# A helical minibinder for ferrous iron transport protein A

The target was bacterial ferrous iron transport protein A.

Target sequence: MYSLLANLRPGARGHVAAVDWDRMSLPEGRRLRELGLIEGANVELLHRGSLFLKDPLAVRVGRTTIIIRLAHAAAISIAEGAAA

Starting binder sequence: SEEQKEQFELLVEMLEQLVEGFKEAMKNAKSEKSKEELRKEFLREAKIISKLFIAFLKQVASQ

Predicted starting complex, target first:
């Protein structure tokens, strides 16, 4: 069972199982790939919505911290747990 | 780079959300207890943004 990146709790870790590239424009998909959000990438959710900060999210991808919109995080499926 | 510019702009938007959201919530708060809770949450979220800016700057500096 997979969770959406948009729905992970802070501190949750996993790897990208799938990306629904059809939910975003070609330039948006290219930018996400450049940020490292591709199948197999290791991720950790650093910050997700709170009282004032609801969008965007902060995610660690590998050793890099990135900021991603909630709408795009909803297109990314995560297999939670230790990286295989 | 274009990616770094977009990342910076998203950080600025987070700061705007924090400030605007706090100001609006304080206008609508009806008790000193509620206002104190809002200040605590503001400080917590401000700390989060500060860490993200520092991480961004370190990543830029490593280039």
């Amino acid at each position: 069972m997979y969770s959406l990146l948009a729905n992970l709790r802070p501190g949750a870790r996993g790897h990208v199982a799938a990306v629904d590239w059809d939910r975003m424009s070609l330039p948006e998909g290219r930018r996400l790939r450049e940020l490292g959000l591709i199948e197999g990438a290791n991720v950790e959710l650093l910050h997700r919505g709170s009282l004032f900060l609801k969008d965007p999210l902060a995610v660690r991808v590998g050793r890099t911290t990135i900021i991603i919109r909630l709408a795009h995080a909803a297109a990314i499926s995560i297999a939670e747990g230790a990286a295989a | 780079s274009e990616e770094q510019k977009e990342q910076f702009e998203l950080l600025v938007e987070m700061l705007e959300q924090l400030v605007e959201g706090f100001k609006e919530a304080m206008k609508n708060a009806k008790s000193e207890k509620s206002k104190e809770e809002l200040r605590k949450e503001f400080l917590r979220e401000a700390k989060i943004i500060s860490k993200l800016f520092i991480a961004f700057l370190k990543q830029v500096a490593s280039q």

All structures and effects on binding described here came from computation, and none was tested experimentally.

## The target's F52 loop and R31–L35 helix

Design 1 introduced A25Y and E41Q into the starting binder, which served as the current lead. A25, in the first helix, had grazed target F52, while E41, in the second, had rested against target L51 and F52. The pair was predicted to be neutral and was not kept. Y25 reached both of these loop residues and Q41 preserved the glutamate's contacts, so extra coverage of the loop was apparently not enough.

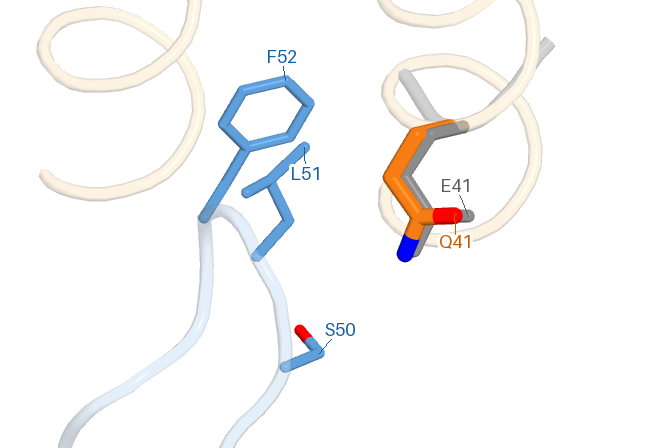
E41Q beside target S50, L51 and F52, with the old side chain in gray, the new one in orange and target residues in blue. The close-ups each come from a single predicted structure, whose polar contacts are dashed; the description keeps to bonds found in a majority of the models.

Design 2 combined E3F and I48Q. E3, early in the first helix, had touched target L35 and lain near the like charge of E34; I48, in the second, had leaned on target H47. The predicted effect was deleterious. F3 met target R31 and L35, but Q48 scarcely reached H47. Binder Q7 also lost contact with L35 and I66, and binder Q17 lost its hydrogen bond to K54. These losses may have outweighed removal of the repulsive charge.

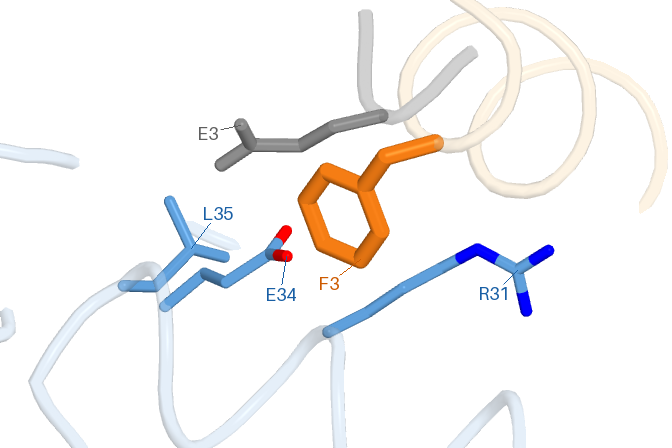
E3F with target R31, E34 and L35.

## The surface around target P56 and I67

Design 3 altered the first helix through M14L and Q17E. M14 had lain across target L53, P56 and I67, and Q17 had hydrogen-bonded to the backbone of target K54 and D55. Together the edits were predicted to be deleterious. No reliable binding arrangement emerged, leaving the new contacts unknown. Branched leucine may have fitted poorly, or glutamate may have been repelled by D55.

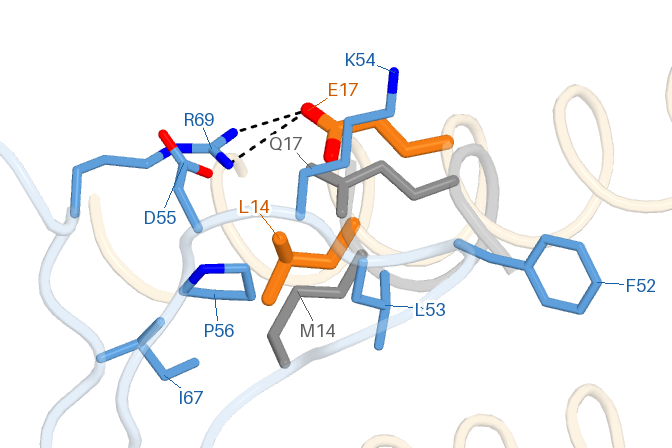
M14L and Q17E with target F52, L53, K54, D55, P56, I67 and R69.

In design 4, L10G and L11F changed the first helix and A55M the second. L10 had contacted target P56, I67 and R69, L11 had touched I67, and A55 had brushed T65. This combination was predicted to be deleterious, and the binder's placement was uncertain. Glycine removes a hydrophobic side chain and weakens helices, although crowding by either larger residue could also have contributed.

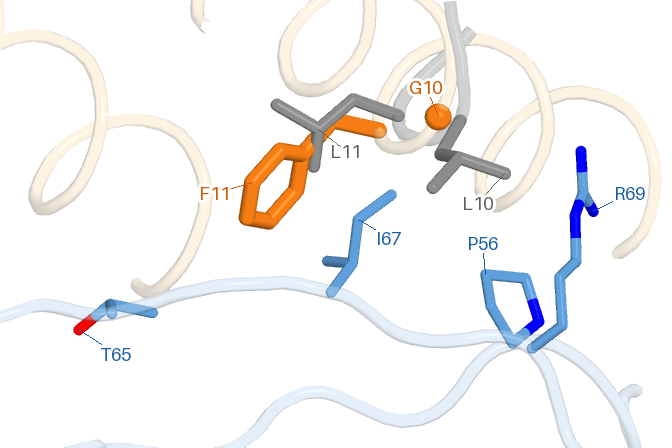
L10G and L11F with target P56, T65, I67 and R69.

## The target's T65–I67 strand and S50–L53 loop

Design 5 paired Q7D with E45A. Q7, in the first helix, had touched target L35, I66 and I67 and hydrogen-bonded to the I67 backbone. E45, in the second, had nestled against the target loop, hydrogen-bonding to S50 and the backbone of L51, F52 and L53. The edits were predicted to be strongly deleterious, with no dependable model of the complex. Aspartate cannot donate a hydrogen bond as glutamine does, and alanine's side chain forms none, so both polar attachments were probably compromised.

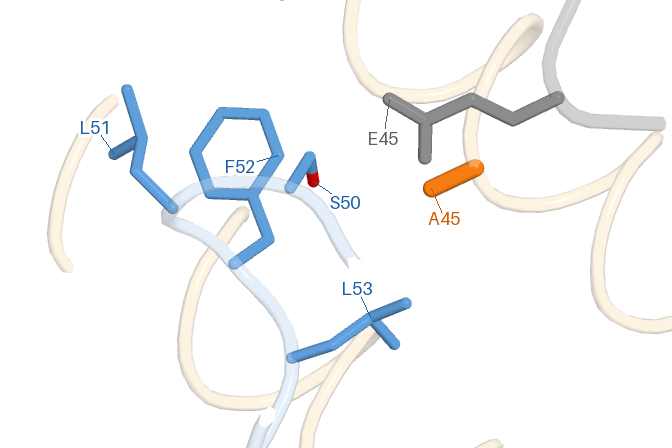
E45A with target S50, L51, F52 and L53.

Design 6 placed R44P and L52G in the second helix. R44 had only skimmed target S50, whereas binder L52 had sat against the strand residues A58 and I67. A strongly deleterious effect was predicted, and the binding position was unresolved. Both proline and glycine tend to disrupt helices, so damage to the fold may have compounded the loss of hydrophobic packing.

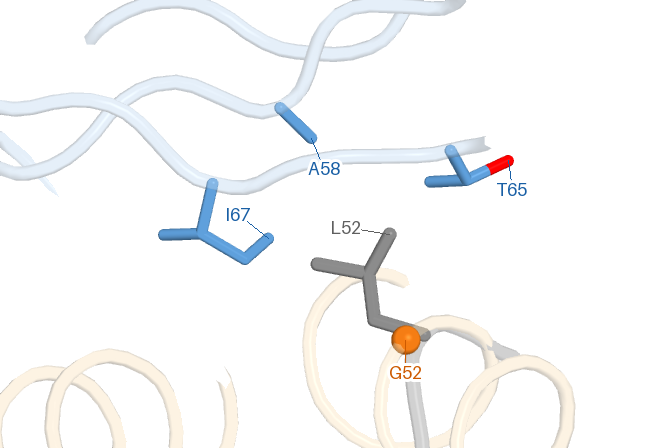
L52G, laid onto the earlier design's pose, with target A58, T65 and I67.

Design 7 contained Q17M, F22Y and I49L. Q17 had bonded to the backbone of target K54 and D55; F22, also in the first helix, had touched F52; and I49, in the second, had touched L53. The set was predicted to be deleterious and gave no trustworthy arrangement. Methionine could not have kept the glutamine's hydrogen bonds, but the effects of the two subtler edits could not be separated from that loss.

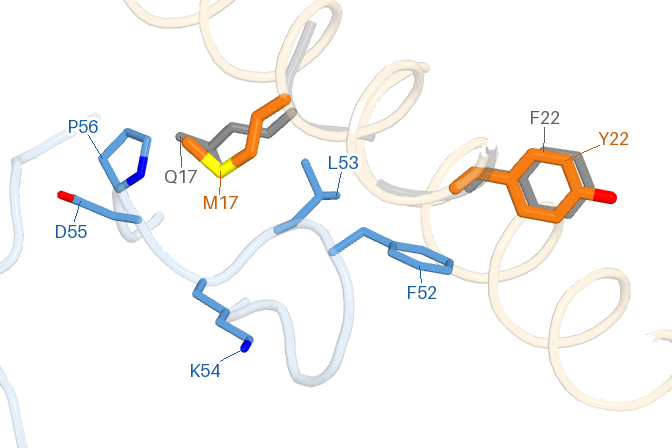
Q17M and F22Y with target F52, L53, K54, D55 and P56.

Design 8 joined I49K to L52G, replacing the side chains that had met target L53 and target A58 and I67, respectively. These edits were predicted to be strongly deleterious, and the complex was poorly defined. The recurrence of this outcome with L52G suggested that the leucine mattered, although placing lysine on a hydrophobic surface could itself have been costly.

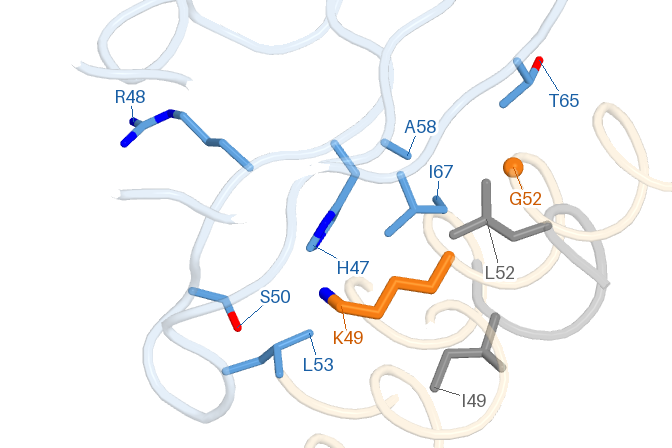
I49K and L52G with target H47, R48, S50, L53, A58, T65 and I67.

Design 9 comprised Q7S, R44I and I48R. Q7 had bridged target L35 and the I66–I67 strand, R44 had brushed S50, and I48 had contacted H47. The prediction was deleterious, with no secure placement of the binder. Serine was probably too short to reach the I67 backbone, and arginine may have been a poor substitute for a compact nonpolar group.

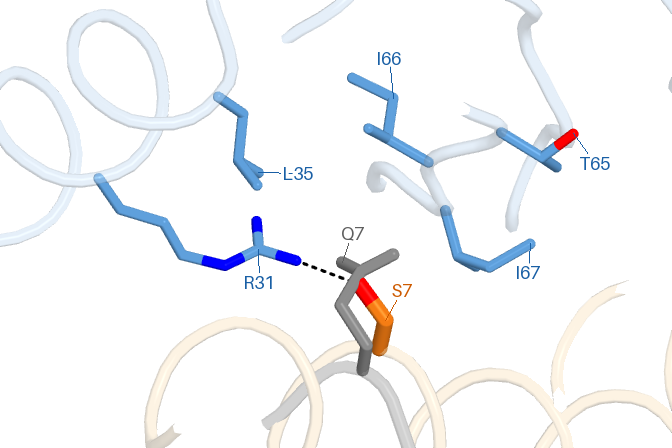
Q7S with target R31, L35, T65, I66 and I67.

Design 10 brought together Q7R, E13Q and L52E. Q7 had bonded to the target's I67 backbone, E13 in the first helix had formed a salt bridge with target R69, and binder L52 had covered A58 and I67. The combination was predicted to be strongly deleterious. Although the new contacts could not be assigned, it removed a charge pair and introduced charges beside hydrophobic residues, either of which might explain the result.

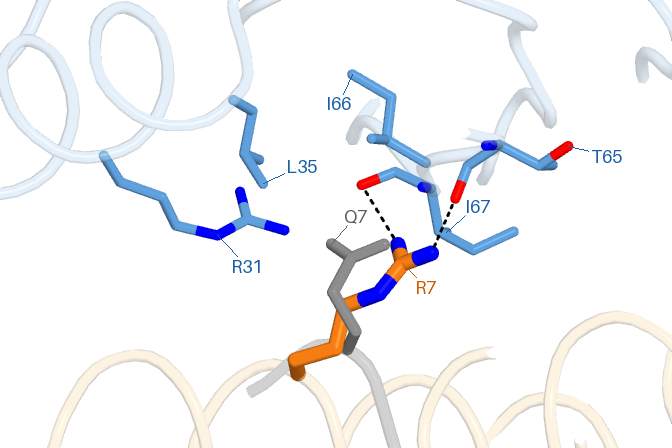
Q7R with target R31, L35, T65, I66 and I67.

Design 11 made the second-helix edits E45Q and Q59F. E45 had hydrogen-bonded to the target's S50–L53 loop, and Q59 to the backbone of target T65. They were predicted to be deleterious, leaving the binding arrangement in doubt. A neutral amide may accept the loop's hydrogen bonds less well than a carboxylate, and phenylalanine could not have maintained the bond to T65.

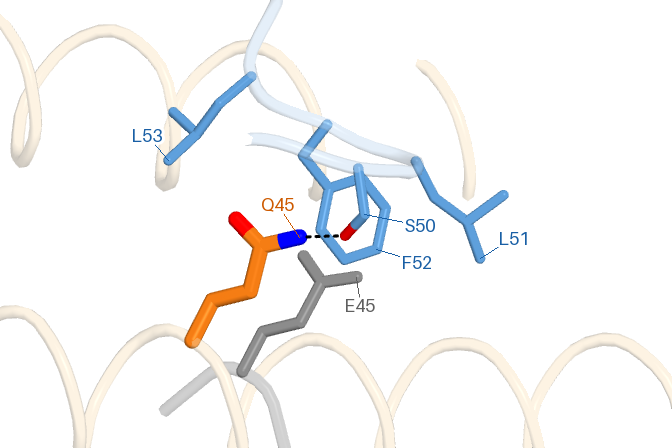
E45Q with target S50, L51, F52 and L53.

Design 12 coupled Q7F with F42L. Q7 had contacted target L35, I66 and I67, while F42, in the second helix, had lightly touched target F52. This pair was predicted to be strongly deleterious and yielded no convincing complex. Hydrophobic bulk seemed unable to replace the glutamine's backbone hydrogen bond, though F42L might also have disturbed the binder's own packing.

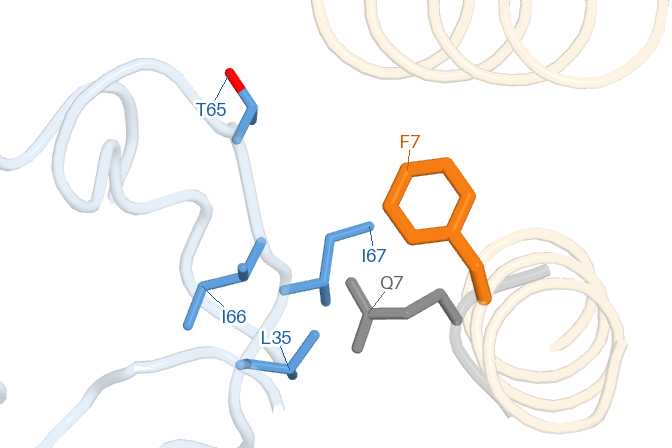
Q7F with target L35, T65, I66 and I67.

## The target's charged helix at R31 and E34

Design 13 carried E3A and E6D. E3 had touched target L35 close to the negative charge of E34, and E6, a helical turn further on, had formed a salt bridge with target R31. The edits were predicted to be beneficial, and this design became the current lead. A3 fitted against E34 and L35, D6 retained the salt bridge, and binder E2 gained another with R31. Relieving repulsion without adding bulk was a plausible explanation, although neither edit was examined alone.

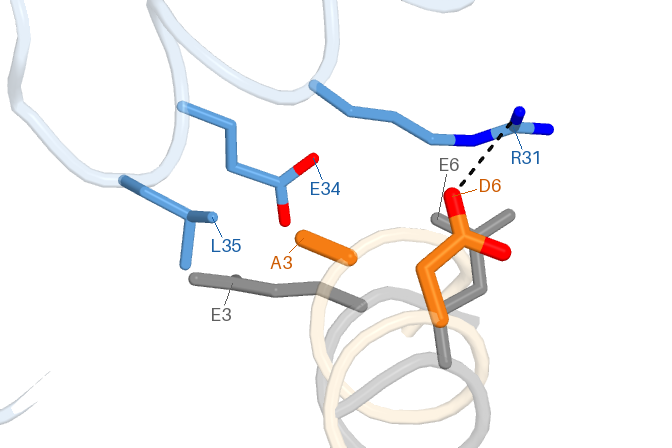
E3A and E6D with target R31, E34 and L35.

## The target loop from G49 to P56

Design 14 added M14T and E45D to the current lead. M14 had spanned target L53, P56 and I67, and E45 had bonded to S50 and the L51–L53 backbone. The predicted effect was neutral, so the pair was set aside. T14 touched only P56, while D45 kept hydrogen bonds to S50 and the F52 backbone and contacted F52 and L53. The shorter carboxylate apparently preserved enough of the loop attachment.

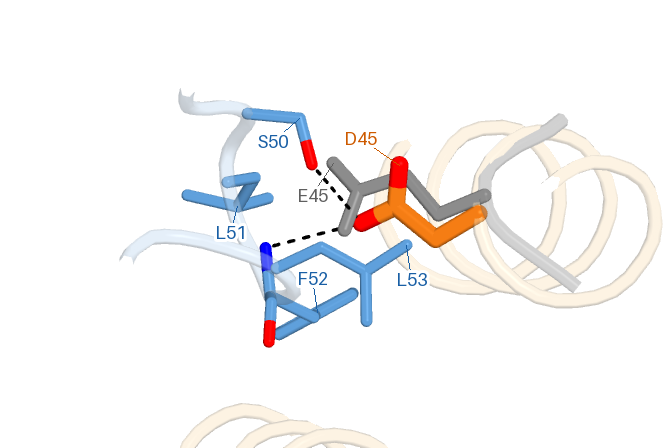
E45D with target S50, L51, F52 and L53.

Design 15 consisted of E13V, M14Y and E45F. E13 had paired with target R69, M14 had rested on L53, P56 and I67, and E45 had held the S50–L53 loop. These edits were predicted to be strongly deleterious, and no credible arrangement resulted. Both acidic groups were gone, and the aromatic rings may have crowded the interface.

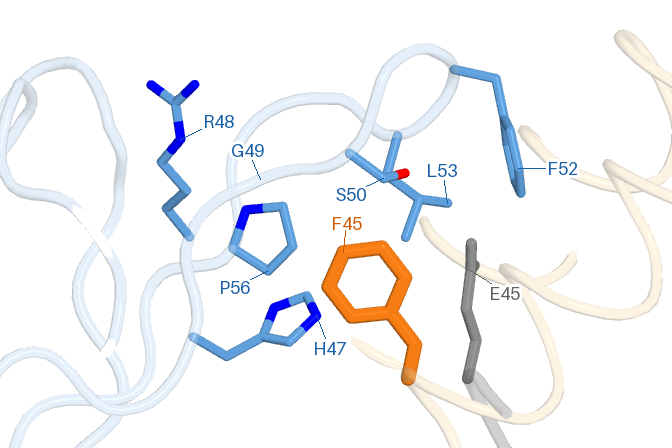
E45F with target H47, R48, G49, S50, F52, L53 and P56.

Design 16 combined M14T with L18M in the first helix, where M14 had touched target L53, P56 and I67, and L18 had touched F52. Predicted to be beneficial, both edits entered the current lead. T14 contacted L53 and P56, and M18 reached F52 and L53. Binder F42 gained contact with F52, binder I48 replaced I49 against L53, and A3 gained a backbone hydrogen bond to E34, while Q17 lost its bond to K54. Flexible methionine beside the smaller threonine may have let the loop settle more snugly.

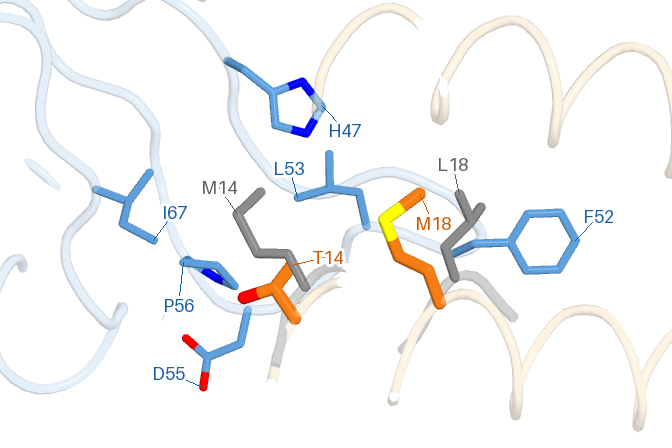
M14T and L18M with target H47, F52, L53, D55, P56 and I67.

Design 17 introduced Q7L, E41V and E45I. Q7 had bonded to the target's I67 backbone, E41 had lain against L51 and F52, and E45 had hydrogen-bonded along the same loop. The outcome was predicted to be strongly deleterious, with the binder's position undetermined. Despite the hydrophobic surroundings, nonpolar replacements probably left target backbone groups without partners.

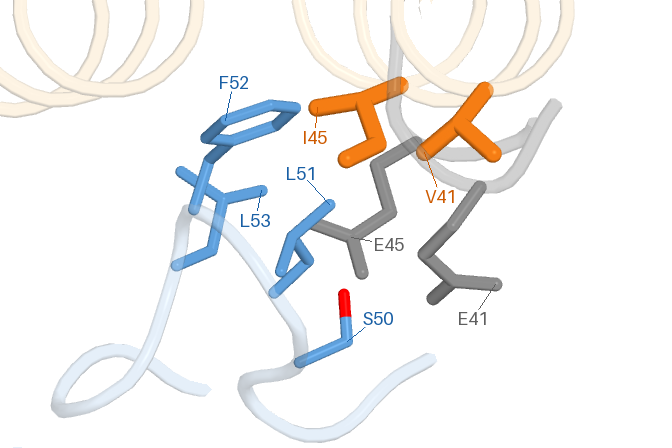
E45I and E41V with target S50, L51, F52 and L53.

Design 18 paired F22M with E45I. F22 had contacted target F52, and E45 had bonded to S50 and the L51–L53 backbone. A strongly deleterious effect was predicted. M22 still touched F52, and I45 met F52 and L53 but made no hydrogen bonds. Binder L38 gained contact with F52 and E41 bonded to S50, while the A3 bond to E34 and the I48 contact with L53 disappeared. Loss of the bonds to the loop backbone was the likeliest cause, though F22M may have contributed.

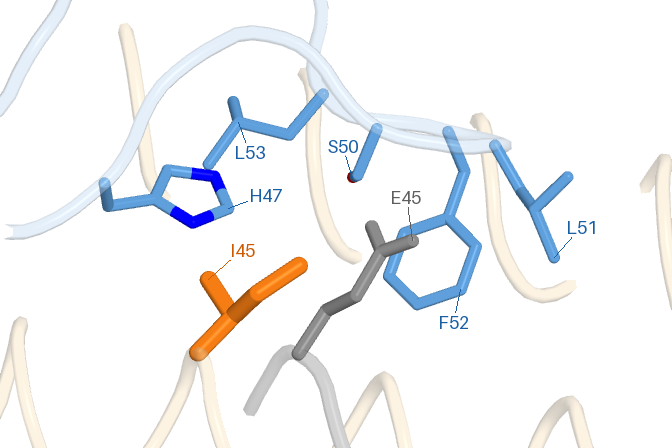
E45I with target H47, S50, L51, F52 and L53.

Design 19 united A25Y, E41Q and E45D. In the current lead, A25 had touched target F52, E41 had touched L51 and F52, and E45 had bonded to S50 and the L51–L53 backbone. The combination was predicted to be beneficial and was retained. Y25 and Q41 both contacted L51 and F52. D45 reached G49 and hydrogen-bonded to S50 and the backbone of S50, F52 and L53, while T14 lost contact with L53 and Q59 with T64. All three edits had appeared in neutral designs, so their value may have depended on one another or on the edits already adopted.

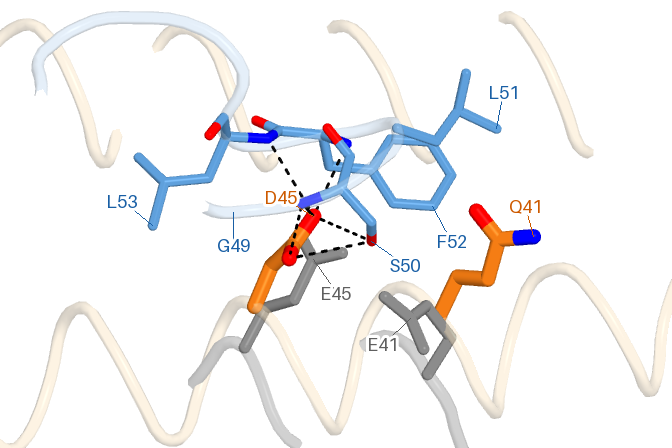
E45D and E41Q with target G49, S50, L51, F52 and L53.

## The interface as a whole

Design 19 was the best overall, carrying E3A, E6D, M14T, L18M, A25Y, E41Q and E45D. Its interface was modelled with confidence, and its predicted binding was far better than that of the starting binder.

Final binder sequence: SEAQKDQFELLVETLEQMVEGFKEYMKNAKSEKSKEELRKQFLRDAKIISKLFIAFLKQVASQ

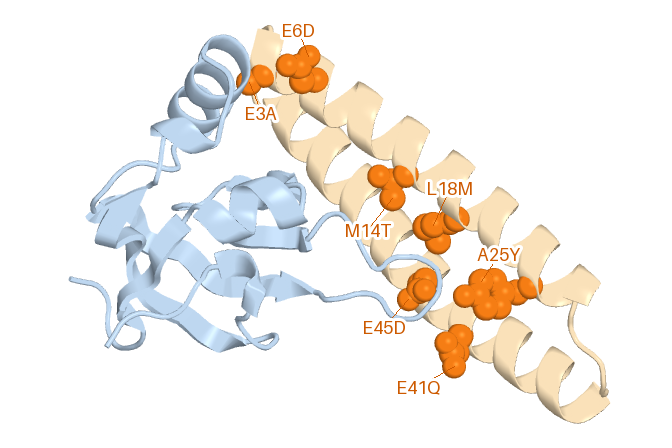
The final complex, with the target in pale blue, the binder in pale orange and side chains that differ from the start as orange spheres.

Because edits always came in groups, the preferences of single positions remained inferences. The predictions favored two polar anchors on the binder: glutamine at position 7 for the target's I67 backbone, and a carboxylate at 45, aspartate in the best design, for the S50–L53 loop. Around these they favored nonpolar packing, with binder L10, L11 and L52 on target I67, M18 and I48 on L53, and the aromatic F22, Y25 and F42 on F52. A small threonine at 14 suited P56 when accompanied by M18.

At the edges, the predictions favored acidic residues at binder positions 2 and 6 for target R31 and at 13 for R69, a small uncharged residue at 3 beside E34, and glutamine at 59 for the T65 backbone. They disfavored replacing Q7, removing the carboxylate at 45, putting glycine or proline into the contacting helices, and introducing charge at the hydrophobic positions 48, 49 and 52.